User: The target is an SMI1/KNR4 family protein from Xanthomonadaceae.

Target sequence: MNTWQPITVEELNALIAEQLVDCSADQQEFFERFKVAPYLVPIARLGNTETVFIVAEAGDLVLYYEDVEEGFNISGLSPDGAIATPHCEQWELRHALIHLAVA

Starting antibody Fv, numbered sequentially along each chain: VH: QVQLVQSGAEVKKPGSSVKVSCKASGYNFDDHRIEWVRQAPGQGLEWMGIIYPVIDKIDYNQRFKGRVTITADESTSTAYMELSSLRSEDTAVYYCARLFFFSPKGGDLWGQGTLVTVSS VL: DIVMTQTPLSLSVTPGQPASISCRSSQSLLFSKGYNRLHWYLQKPGQSPQLLIYEASNRASGVPDRFSGSGSGTDFTLKISRVEAEDVGVYYCMQNLKSRATFGQGTKLEIK

The two are predicted to dock like this:
């Protein structure tokens, strides 16, 4: 019986490295240019405030990993630096990068 | 070999429709976009629209909105562009292309072009 | 839509002389982190367009160093330091700031 645990930055970086292999050269270049060292920001989850890692920033949008849903998601940031539009997408990195690039 | 192969030339009457196919091979069709560009005789390049098959995102040049329909069939790695209510001004070479977005490392890939002639 | 305006629309150049083509956009083409989403294409007679310069100033693979690009935001320039016979064709600027691209009208380069 395993209790769910928040993803660590080390686990997230390993996941990103694994999923980058499936990305096109264009997507890999996009990520390389706009990636950030992962950092935590607040997210609303079912009436609670928890945290998720931001992994890339392009324009007014950020790419974050939703570790409960196990997928990459996109949002703006609210004025206080939290995820403005929490979503529960289960996107793989390659699909999330397409969404981010064209948003 | 990485390529885009388009359907053959067509001669159409005004008021009809044309559907041009663009078959991709040698790469993962799902992970790339396909753009459509036309060129009337002696004139410049005109962007018509774009499709990202895997995310089902389609954008059109507003000049063609309502007349152009872009679709993709992922199972055959084929994109389609249909232009309806044809006029003589629509006589052009129609290209499909996989243009780079951030990295030209994979290169631009252009179909051979499809001449569509609209005449009465 | 972002309107791309090229000048001149036609050039006639003596071999060995420089050429300069201007492209102006109706809005800034600066993307996040200062990347200009402006590219230059050459369409040689009877061929599909080919990429020359990407992101305003970077030469594509195999493009001779006599081609250079400059500019930022709304005003961009393509220069050919010494025009050669193989440079004939139509030059287009193209923006892809977002998914919707637009081309300039084209500049036809001819040899005198």
């Amino acid at each position: 019986m395993n209790t769910w645990q928040p993803i660590t930055v080390e686990e997230l970086n390993a996941l990103i490295a694994e999923q980058l292999v499936d990305c096109s050269a264009d997507q890999q270049e996009f990520f390389e240019r706009f990636k950030v060292a992962p950092y935590l920001v607040p997210i609303a989850r079912l009436g609670n405030t928890e945290t998720v890692f931001i992994v890339a920033e392009a324009g007014d949008l950020v790419l974050y990993y939703e570790d409960v849903e196990e997928g990459f998601n996109i949002s703006g940031l609210s004025p206080d630096g939290a995820i403005a539009t929490p979503h529960c997408e289960q996107w793989e990195l390659r699909h999330a990068l397409i969404h981010l690039a064209v948003a | 070999q990485v390529q885009l192969v388009q359907s053959g030339a067509e001669v159409k009457k005004p008021g009809s429709s044309v559907k041009v196919s663009c078959k991709a091979s040698g790469y993962n069709f799902d992970d790339h976009r396909i753009e459509w560009v036309r060129q009337a005789p002696g004139q410049g390049l005109e962007w018509m629209g774009i499709i990202y098959p895997v995310i089902d995102k389609i954008d059109y040049n507003q000049r063609f909105k309502g007349r152009v329909t872009i679709t993709a069939d992922e199972s055959t790695s084929t994109a389609y562009m249909e232009l309806s209510s044809l006029r003589s001004e629509d006589t052009a070479v129609y290209y499909c292309a996989r243009l780079f977005f951030f990295s030209p490392k994979g290169g631009d890939l252009w179909g051979q072009g499809t001449l569509v002639t609209v005449s009465s | 839509d972002i309107v791309m305006t090229q000048t001149p629309l036609s050039l006639s150049v003596t071999p060995g002389q420089p050429a300069s083509i201007s492209c102006r956009s109706s809005q800034s083409l600066l993307f996040s982190k200062g990347y200009n989403r402006l590219h230059w294409y050459l369409q040689k007679p009877g061929q599909s367009p080919q990429l020359l310069i990407y992101e305003a100033s970077n030469r594509a693979s195999g493009v001779p160093d006599r081609f250079s690009g400059s500019g930022s935001g709304t005003d961009f320039t393509l220069k050919i330091s010494r025009v050669e016979a193989e440079d004939v064709g139509v030059y287009y600027c193209m923006q892809n700031l977002k998914s919707r691209a637009t081309f300039g009208q084209g500049t036809k380069l001819e040899i005198k």

Advisor: All the structures and binding effects discussed here are computed predictions, not measurements.

User: Should a design with VH V54A and K57Y plus VL K33N and N36D bind worse than the starting one?

Advisor: Yes, it is predicted to bind worse. VH Val54 rests against target His95, which the smaller alanine only grazes. VH Tyr57 keeps the contact with target Val102, VL Asn33 keeps those with target Arg33 and Phe34, and VL position 36 has no steady partner either way. VL Ser32 and Tyr35 lose target Ala58 and Phe34, respectively. Thinner packing may explain the decline, and the start remains the running best.

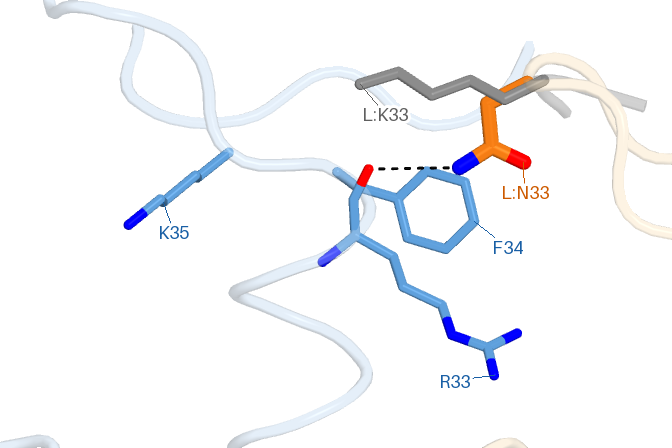
VL K33N beside target Arg33, Phe34 and Lys35, with the old side chain gray, the new one orange and target residues blue. The close-ups each come from a single predicted structure, whose polar contacts are dashed; the text counts only contacts that most of the models share.

User: Would VH V54Y, I55V and S103G with VL K33L be worth keeping?

Advisor: No, predicted binding declines. In the running best, VH Val54 and Ile55 cover target His95, Ile98 and His99, VH Ser103 makes a backbone hydrogen bond to target Asp26, and VL Lys33 bonds to the backbone of target Arg33. The new design cannot be placed reliably, so which contacts suffer is unclear.

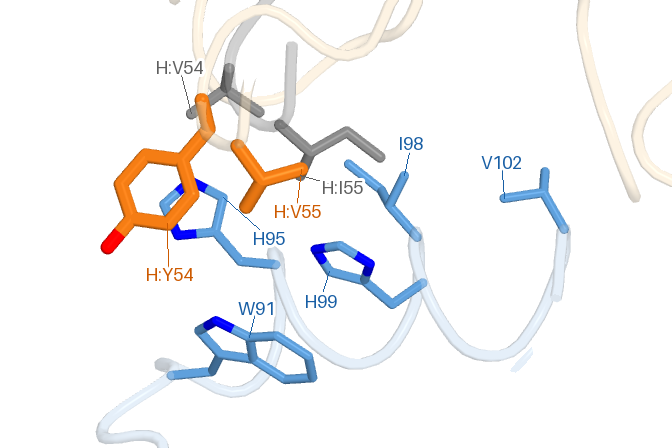
VH I55V and V54Y near target His95, Ile98 and His99.

User: Does VL Y35R improve recognition of the target?

Advisor: No, modelled recognition worsens greatly. VL Tyr35, in CDR-L1, lies against target Arg33 and Phe34. Arginine would remove the aromatic ring and bring positive charge near that target arginine, though without a dependable bound structure this explanation is only an inference.

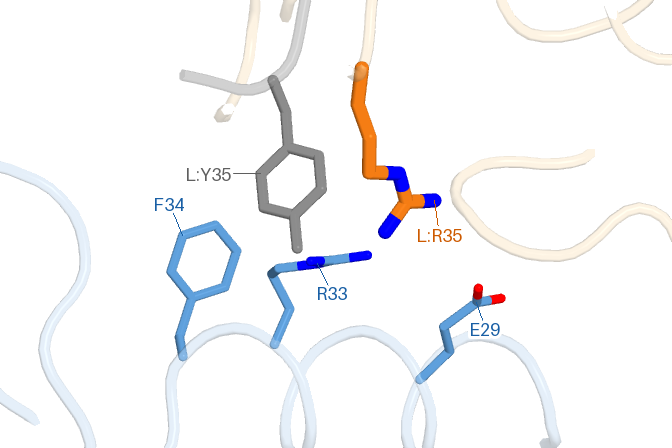
VL Y35R near target Glu29, Arg33 and Phe34.

User: Which way does affinity move with VL S32G?

Advisor: Predicted affinity stays about where it is. VL Ser32 touches target Phe34 and Ala58 and hydrogen-bonds to the backbone of target Gly59. Glycine only brushes this patch, suggesting that the serine's contacts add little overall. The replacement is not carried forward.

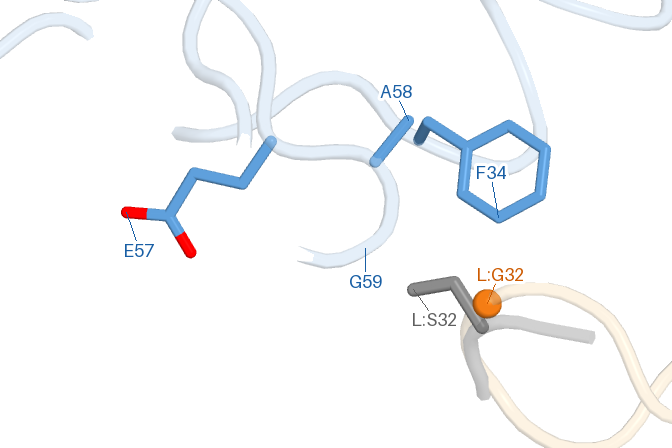
VL S32G beside target Phe34, Ala58 and Gly59.

User: Should the VL Y35H design bind worse than the running best?

Advisor: Yes, it is predicted to bind far worse, and no trustworthy bound arrangement emerges. Histidine keeps a ring but is smaller and more polar than tyrosine. Taken with the arginine result, this suggests that target Arg33 and Phe34 prefer a broad, uncharged aromatic partner.

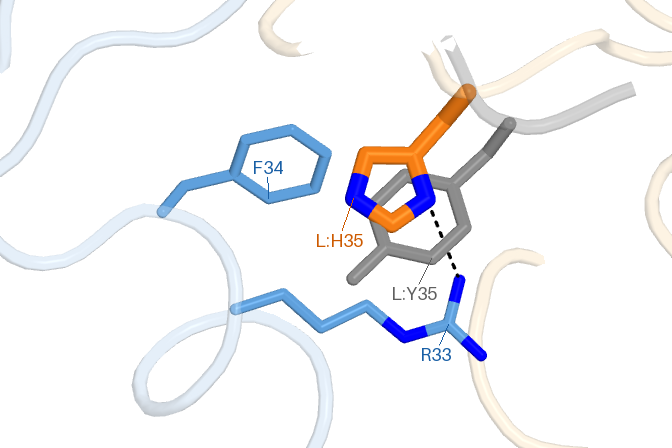
VL Y35H beside target Arg33 and Phe34.

User: If VL K33Y were adopted, would it be worth keeping?

Advisor: No, computed binding declines. Both side chains meet target Phe34, but tyrosine loses the hydrogen bond that lysine makes to the backbone of target Arg33. Neighboring VL Ser32 also loses target Ala58. The added ring apparently does not make up for these losses.

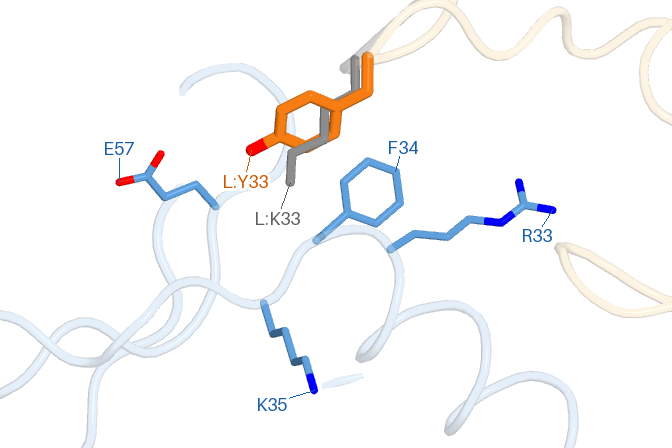
VL K33Y near target Arg33, Phe34 and Lys35.

User: Does VH H32Y confer better recognition?

Advisor: Yes, predicted recognition improves, and this design becomes the running best. VH His32, in CDR-H1, scarcely reaches target Ser24, whereas the longer tyrosine settles against it.

CDR-H3 adjusts too. VH Phe101 trades its backbone hydrogen bond to target Asp26 for packing, VH Ser103 gains target Ala25, and VH Phe102 leaves target Phe34. The benefit plausibly comes from a closer fit around target residues 24 to 26.

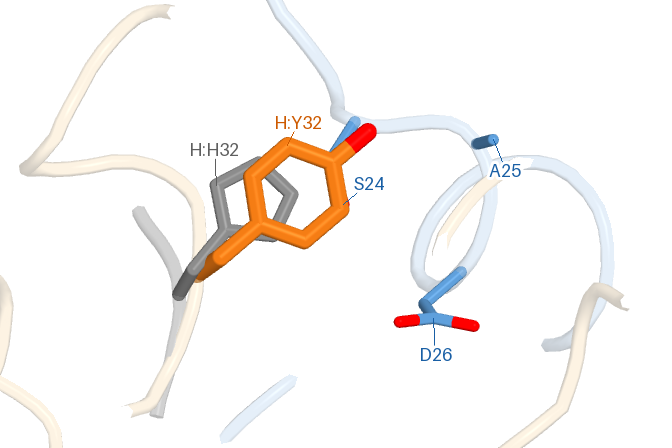
VH H32Y beside target Ser24, Ala25 and Asp26.

User: Where does affinity go with VH V54L, F101R, F102I and S103R?

Advisor: Sharply downward, in the prediction. VH Phe101 rests on target Asp26 and Ala101, while arginine there finds no steady partner. VH Ile102 lacks the phenylalanine's contact with target Phe30 and its backbone hydrogen bonds to target Asp26 and Arg33. VH Leu54 reaches more of the target, and VH Arg103 forms a salt bridge with target Asp26, but losing the CDR-H3 rings may outweigh both gains.

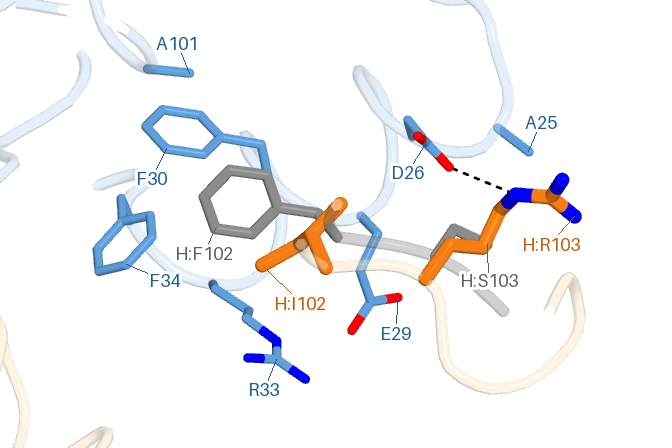
VH F102I and S103R near target Asp26, Glu29, Phe30 and Arg33.

User: Should VH K57L bind worse than the running best?

Advisor: Yes, it is expected to bind far worse. Lysine and leucine both lie against target Val102, so the local contact does not explain it. Elsewhere, VH Arg33 loses its salt bridge to target Asp26, VH Phe101 leaves that same aspartate, and VH Phe102 exchanges target Glu29 for Phe34. The cost may be indirect.

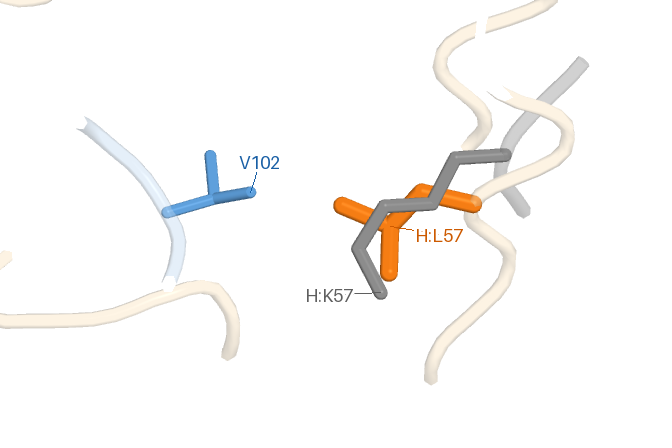
VH K57L beside target Val102.

User: Would VH R33F, Y52F, V54D and K105P be worth adopting?

Advisor: Not especially; predicted binding barely changes, so the running best stands. VH Phe33 gives up arginine's salt bridge with target Asp26 for nonpolar contact with target Ile98 and Val102. VH Asp54 adds a salt bridge to target Arg94 and a hydrogen bond to target His95.

However, VH Phe52 keeps target Ile98 but loses Val102, VH Tyr32 leaves target Ser24, and VH Phe101 leaves target Asp26 and Ala101. VH position 105 stays peripheral. Gains and losses seem to cancel.

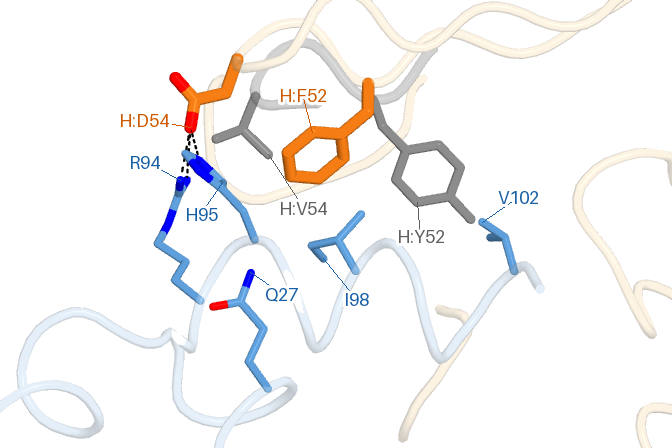
VH V54D and Y52F near target Arg94, His95, Ile98 and Val102.

User: Does VH S103T improve recognition?

Advisor: No, modelled recognition worsens. Threonine keeps the backbone hydrogen bond to target Asp26 but touches target Glu29 instead of Ala25. VH Phe101 and Phe102 lose packing against target Asp26 and Glu29, respectively, although other contacts appear. The extra methyl group may nudge CDR-H3 into a less favorable fit.

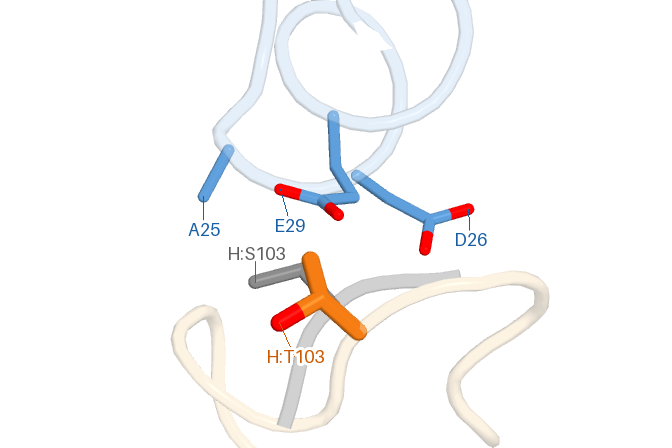
VH S103T beside target Ala25, Asp26 and Glu29.

User: Which direction does affinity take with VH F101Y and S103G plus VL F31W and E55N?

Advisor: Steeply downward, by prediction. In the running best, those VH positions contact target Ala25, Asp26 and Ala101, VL Phe31 meets target Phe30 and Phe34, and VL Glu55 forms a salt bridge with target Arg33. Bulkier rings and the lost charge could both hurt, but no reliable complex is available to show it.

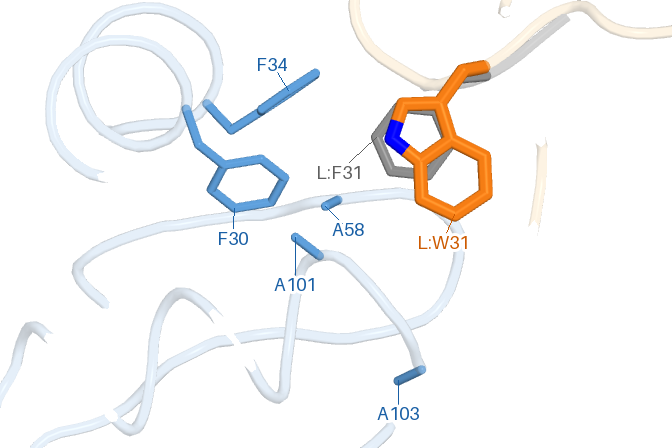
VL F31W laid onto the earlier design's pose, near target Phe30, Phe34 and Ala58.

User: Should a design with VH R33F, V54D, K57L and F100D bind worse than the running best?

Advisor: No, it is predicted to bind better, and all four replacements enter the running best. VH Phe33 again swaps the salt bridge to target Asp26 for the hydrophobic target Ile98 and Val102. VH Asp54 pairs with target Arg94, where valine touched His95, and VH Leu57 reaches target His99 as well as Val102. VH Asp30 and Tyr52 gain hydrogen bonds to target Arg94 and Gln27, respectively.

VH Phe100 has no steady contact, while its replacement sits against target Asp26, a meeting of like charges that offers no obvious benefit. No single replacement earns the credit. K57L alone is strongly unfavorable, and R33F with V54D also appears in a neutral design, so the combination seems to matter.

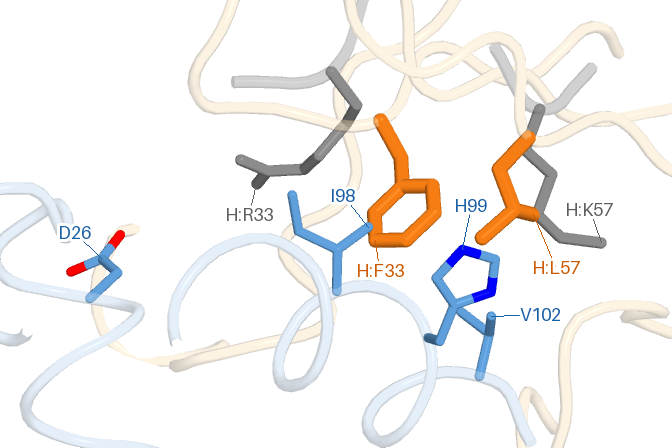
VH K57L and R33F near target Asp26, Ile98, His99 and Val102.

User: Would VH L57Y, F101P and S103N with VL S32F be worth keeping?

Advisor: No, expected binding declines. VH Pro101 keeps target Val102 but loses Ala101, and VH Asn103 hydrogen-bonds to target Asp26 instead of Glu29. VH Tyr57 retains leucine's partners. VL Phe32 adds target Glu57, but adjacent VL Lys33 loses target Phe34 and its bond to the backbone of target Lys35. Either CDR-H3 or CDR-L1 could be responsible.

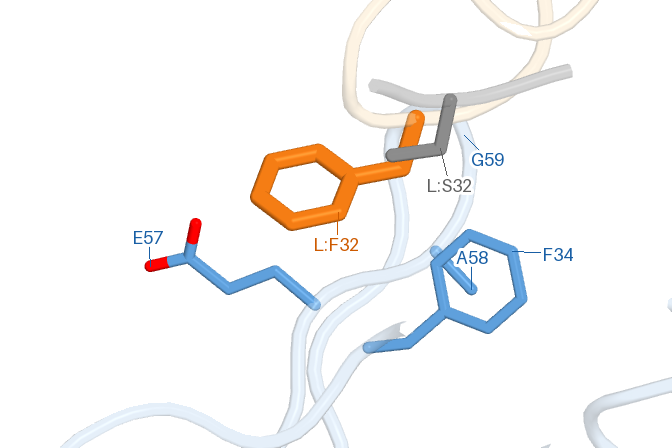
VL S32F beside target Phe34, Glu57 and Ala58.

User: Do VH Y32H, D54L, D100Q and P104V improve recognition?

Advisor: No, predicted recognition worsens. VH Leu54 touches target Arg94 but cannot replace aspartate's salt bridge, and VH Asp30 and Asp31 also lose their bonds to that arginine. VH positions 32 and 104 remain marginal, while VH Gln100 removes both the like-charge pairing and the contact with target Asp26. Disruption of the acidic cluster around target Arg94 is a likely cause.

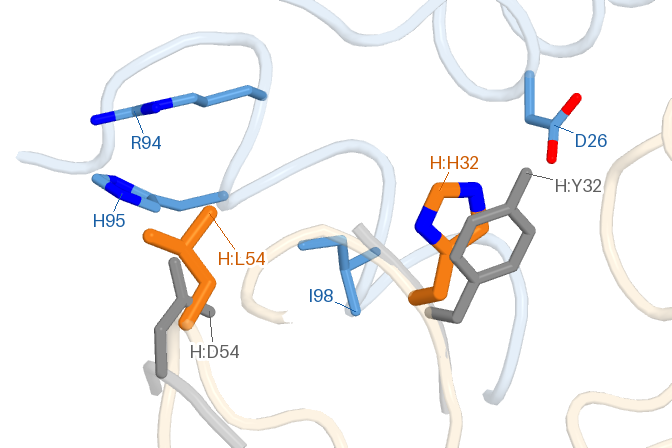
VH D54L and Y32H near target Asp26, Arg94 and His95.

User: Which way does affinity move with VH S103T on the present running best?

Advisor: Downward, according to the prediction. VH Ser103 touches target Asp26 and hydrogen-bonds to target Glu29. Threonine loses that bond and lies against target Glu29, Phe30 and Arg33. A decline in both backgrounds suggests that serine's small, unbranched shape matters here.

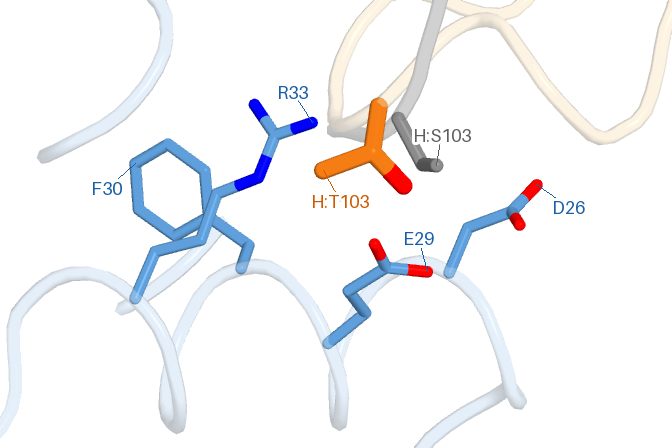
VH S103T near target Asp26, Glu29, Phe30 and Arg33.

User: Should VH Y52G and D54N with VL Y35V and S99R bind worse than the running best?

Advisor: Yes, computed binding is worse. VH Gly52 loses tyrosine's hydrogen bonds to target Gln27 and Arg94 and its contact with target Ile98. Neutral VH Asn54 loses the salt bridge to target Arg94. VL Val35 keeps target Phe34 but not Arg33, and VL Arg99 only skims target Val102, where serine makes a backbone hydrogen bond. Every replacement gives something up, so the cost cannot be assigned to one.

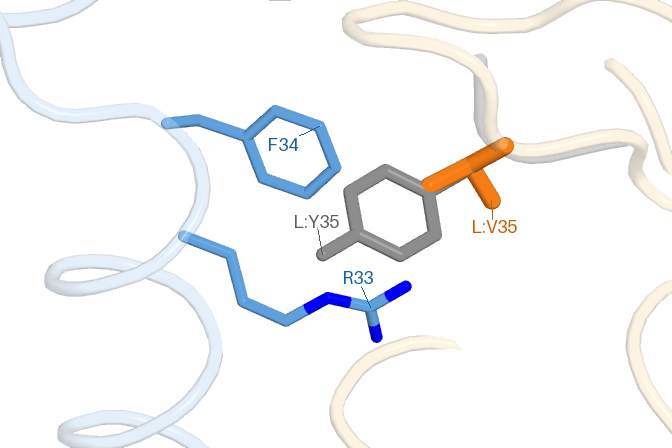
VL Y35V beside target Arg33 and Phe34.

User: Which design is best overall, and what does this target want from a binder?

Advisor: The best carries VH H32Y, R33F, V54D, K57L and F100D, with VL unchanged. It is predicted to bind far better than the start, with moderate confidence in its modelled interface.

Final sequence: VH: QVQLVQSGAEVKKPGSSVKVSCKASGYNFDDYFIEWVRQAPGQGLEWMGIIYPDIDLIDYNQRFKGRVTITADESTSTAYMELSSLRSEDTAVYYCARLDFFSPKGGDLWGQGTLVTVSS VL: DIVMTQTPLSLSVTPGQPASISCRSSQSLLFSKGYNRLHWYLQKPGQSPQLLIYEASNRASGVPDRFSGSGSGTDFTLKISRVEAEDVGVYYCMQNLKSRATFGQGTKLEIK

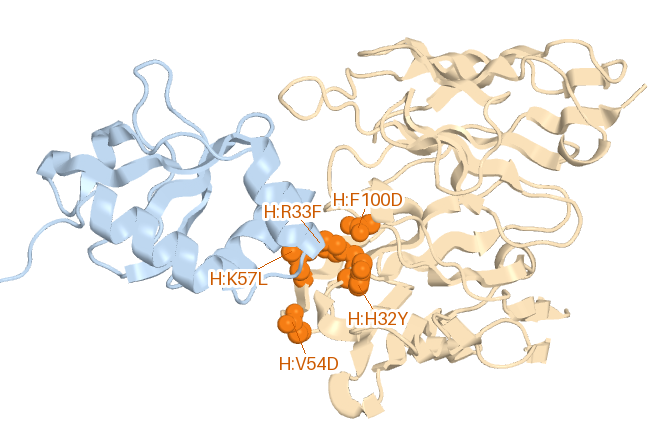
The whole final complex, with the target pale blue, the binder pale orange and side chains that differ from the start as orange spheres.

The predictions favor acidic side chains at VH 31 and 54 around target Arg94, supported by hydrogen bonds from VH Asp30 and Tyr52. Nonpolar VH Phe33, Ile55 and Leu57 cover the target helix from His95 to Val102, while aromatic VH Phe101 and Phe102 and VL Phe31 cover the patch around target Phe30, Phe34 and Ala101. These preferences rest on contacts and grouped replacements, so the VH 33, 54, 57 and 100 changes are best kept together.

Single replacements give clearer guidance. The predictions favor tyrosine over histidine at VH 32, though its contact with target Ser24 does not persist in the final design. They also favor small, polar serine at VH 103, and lysine at VL 33 and tyrosine at VL 35 against target Arg33 and Phe34. VL 32 tolerates glycine. They argue against arginine or histidine at VL 35, tyrosine at VL 33, threonine at VH 103, VH K57L on its own, and combinations that strip away the contacting CDR-H3 rings or the negative charge facing target Arg94.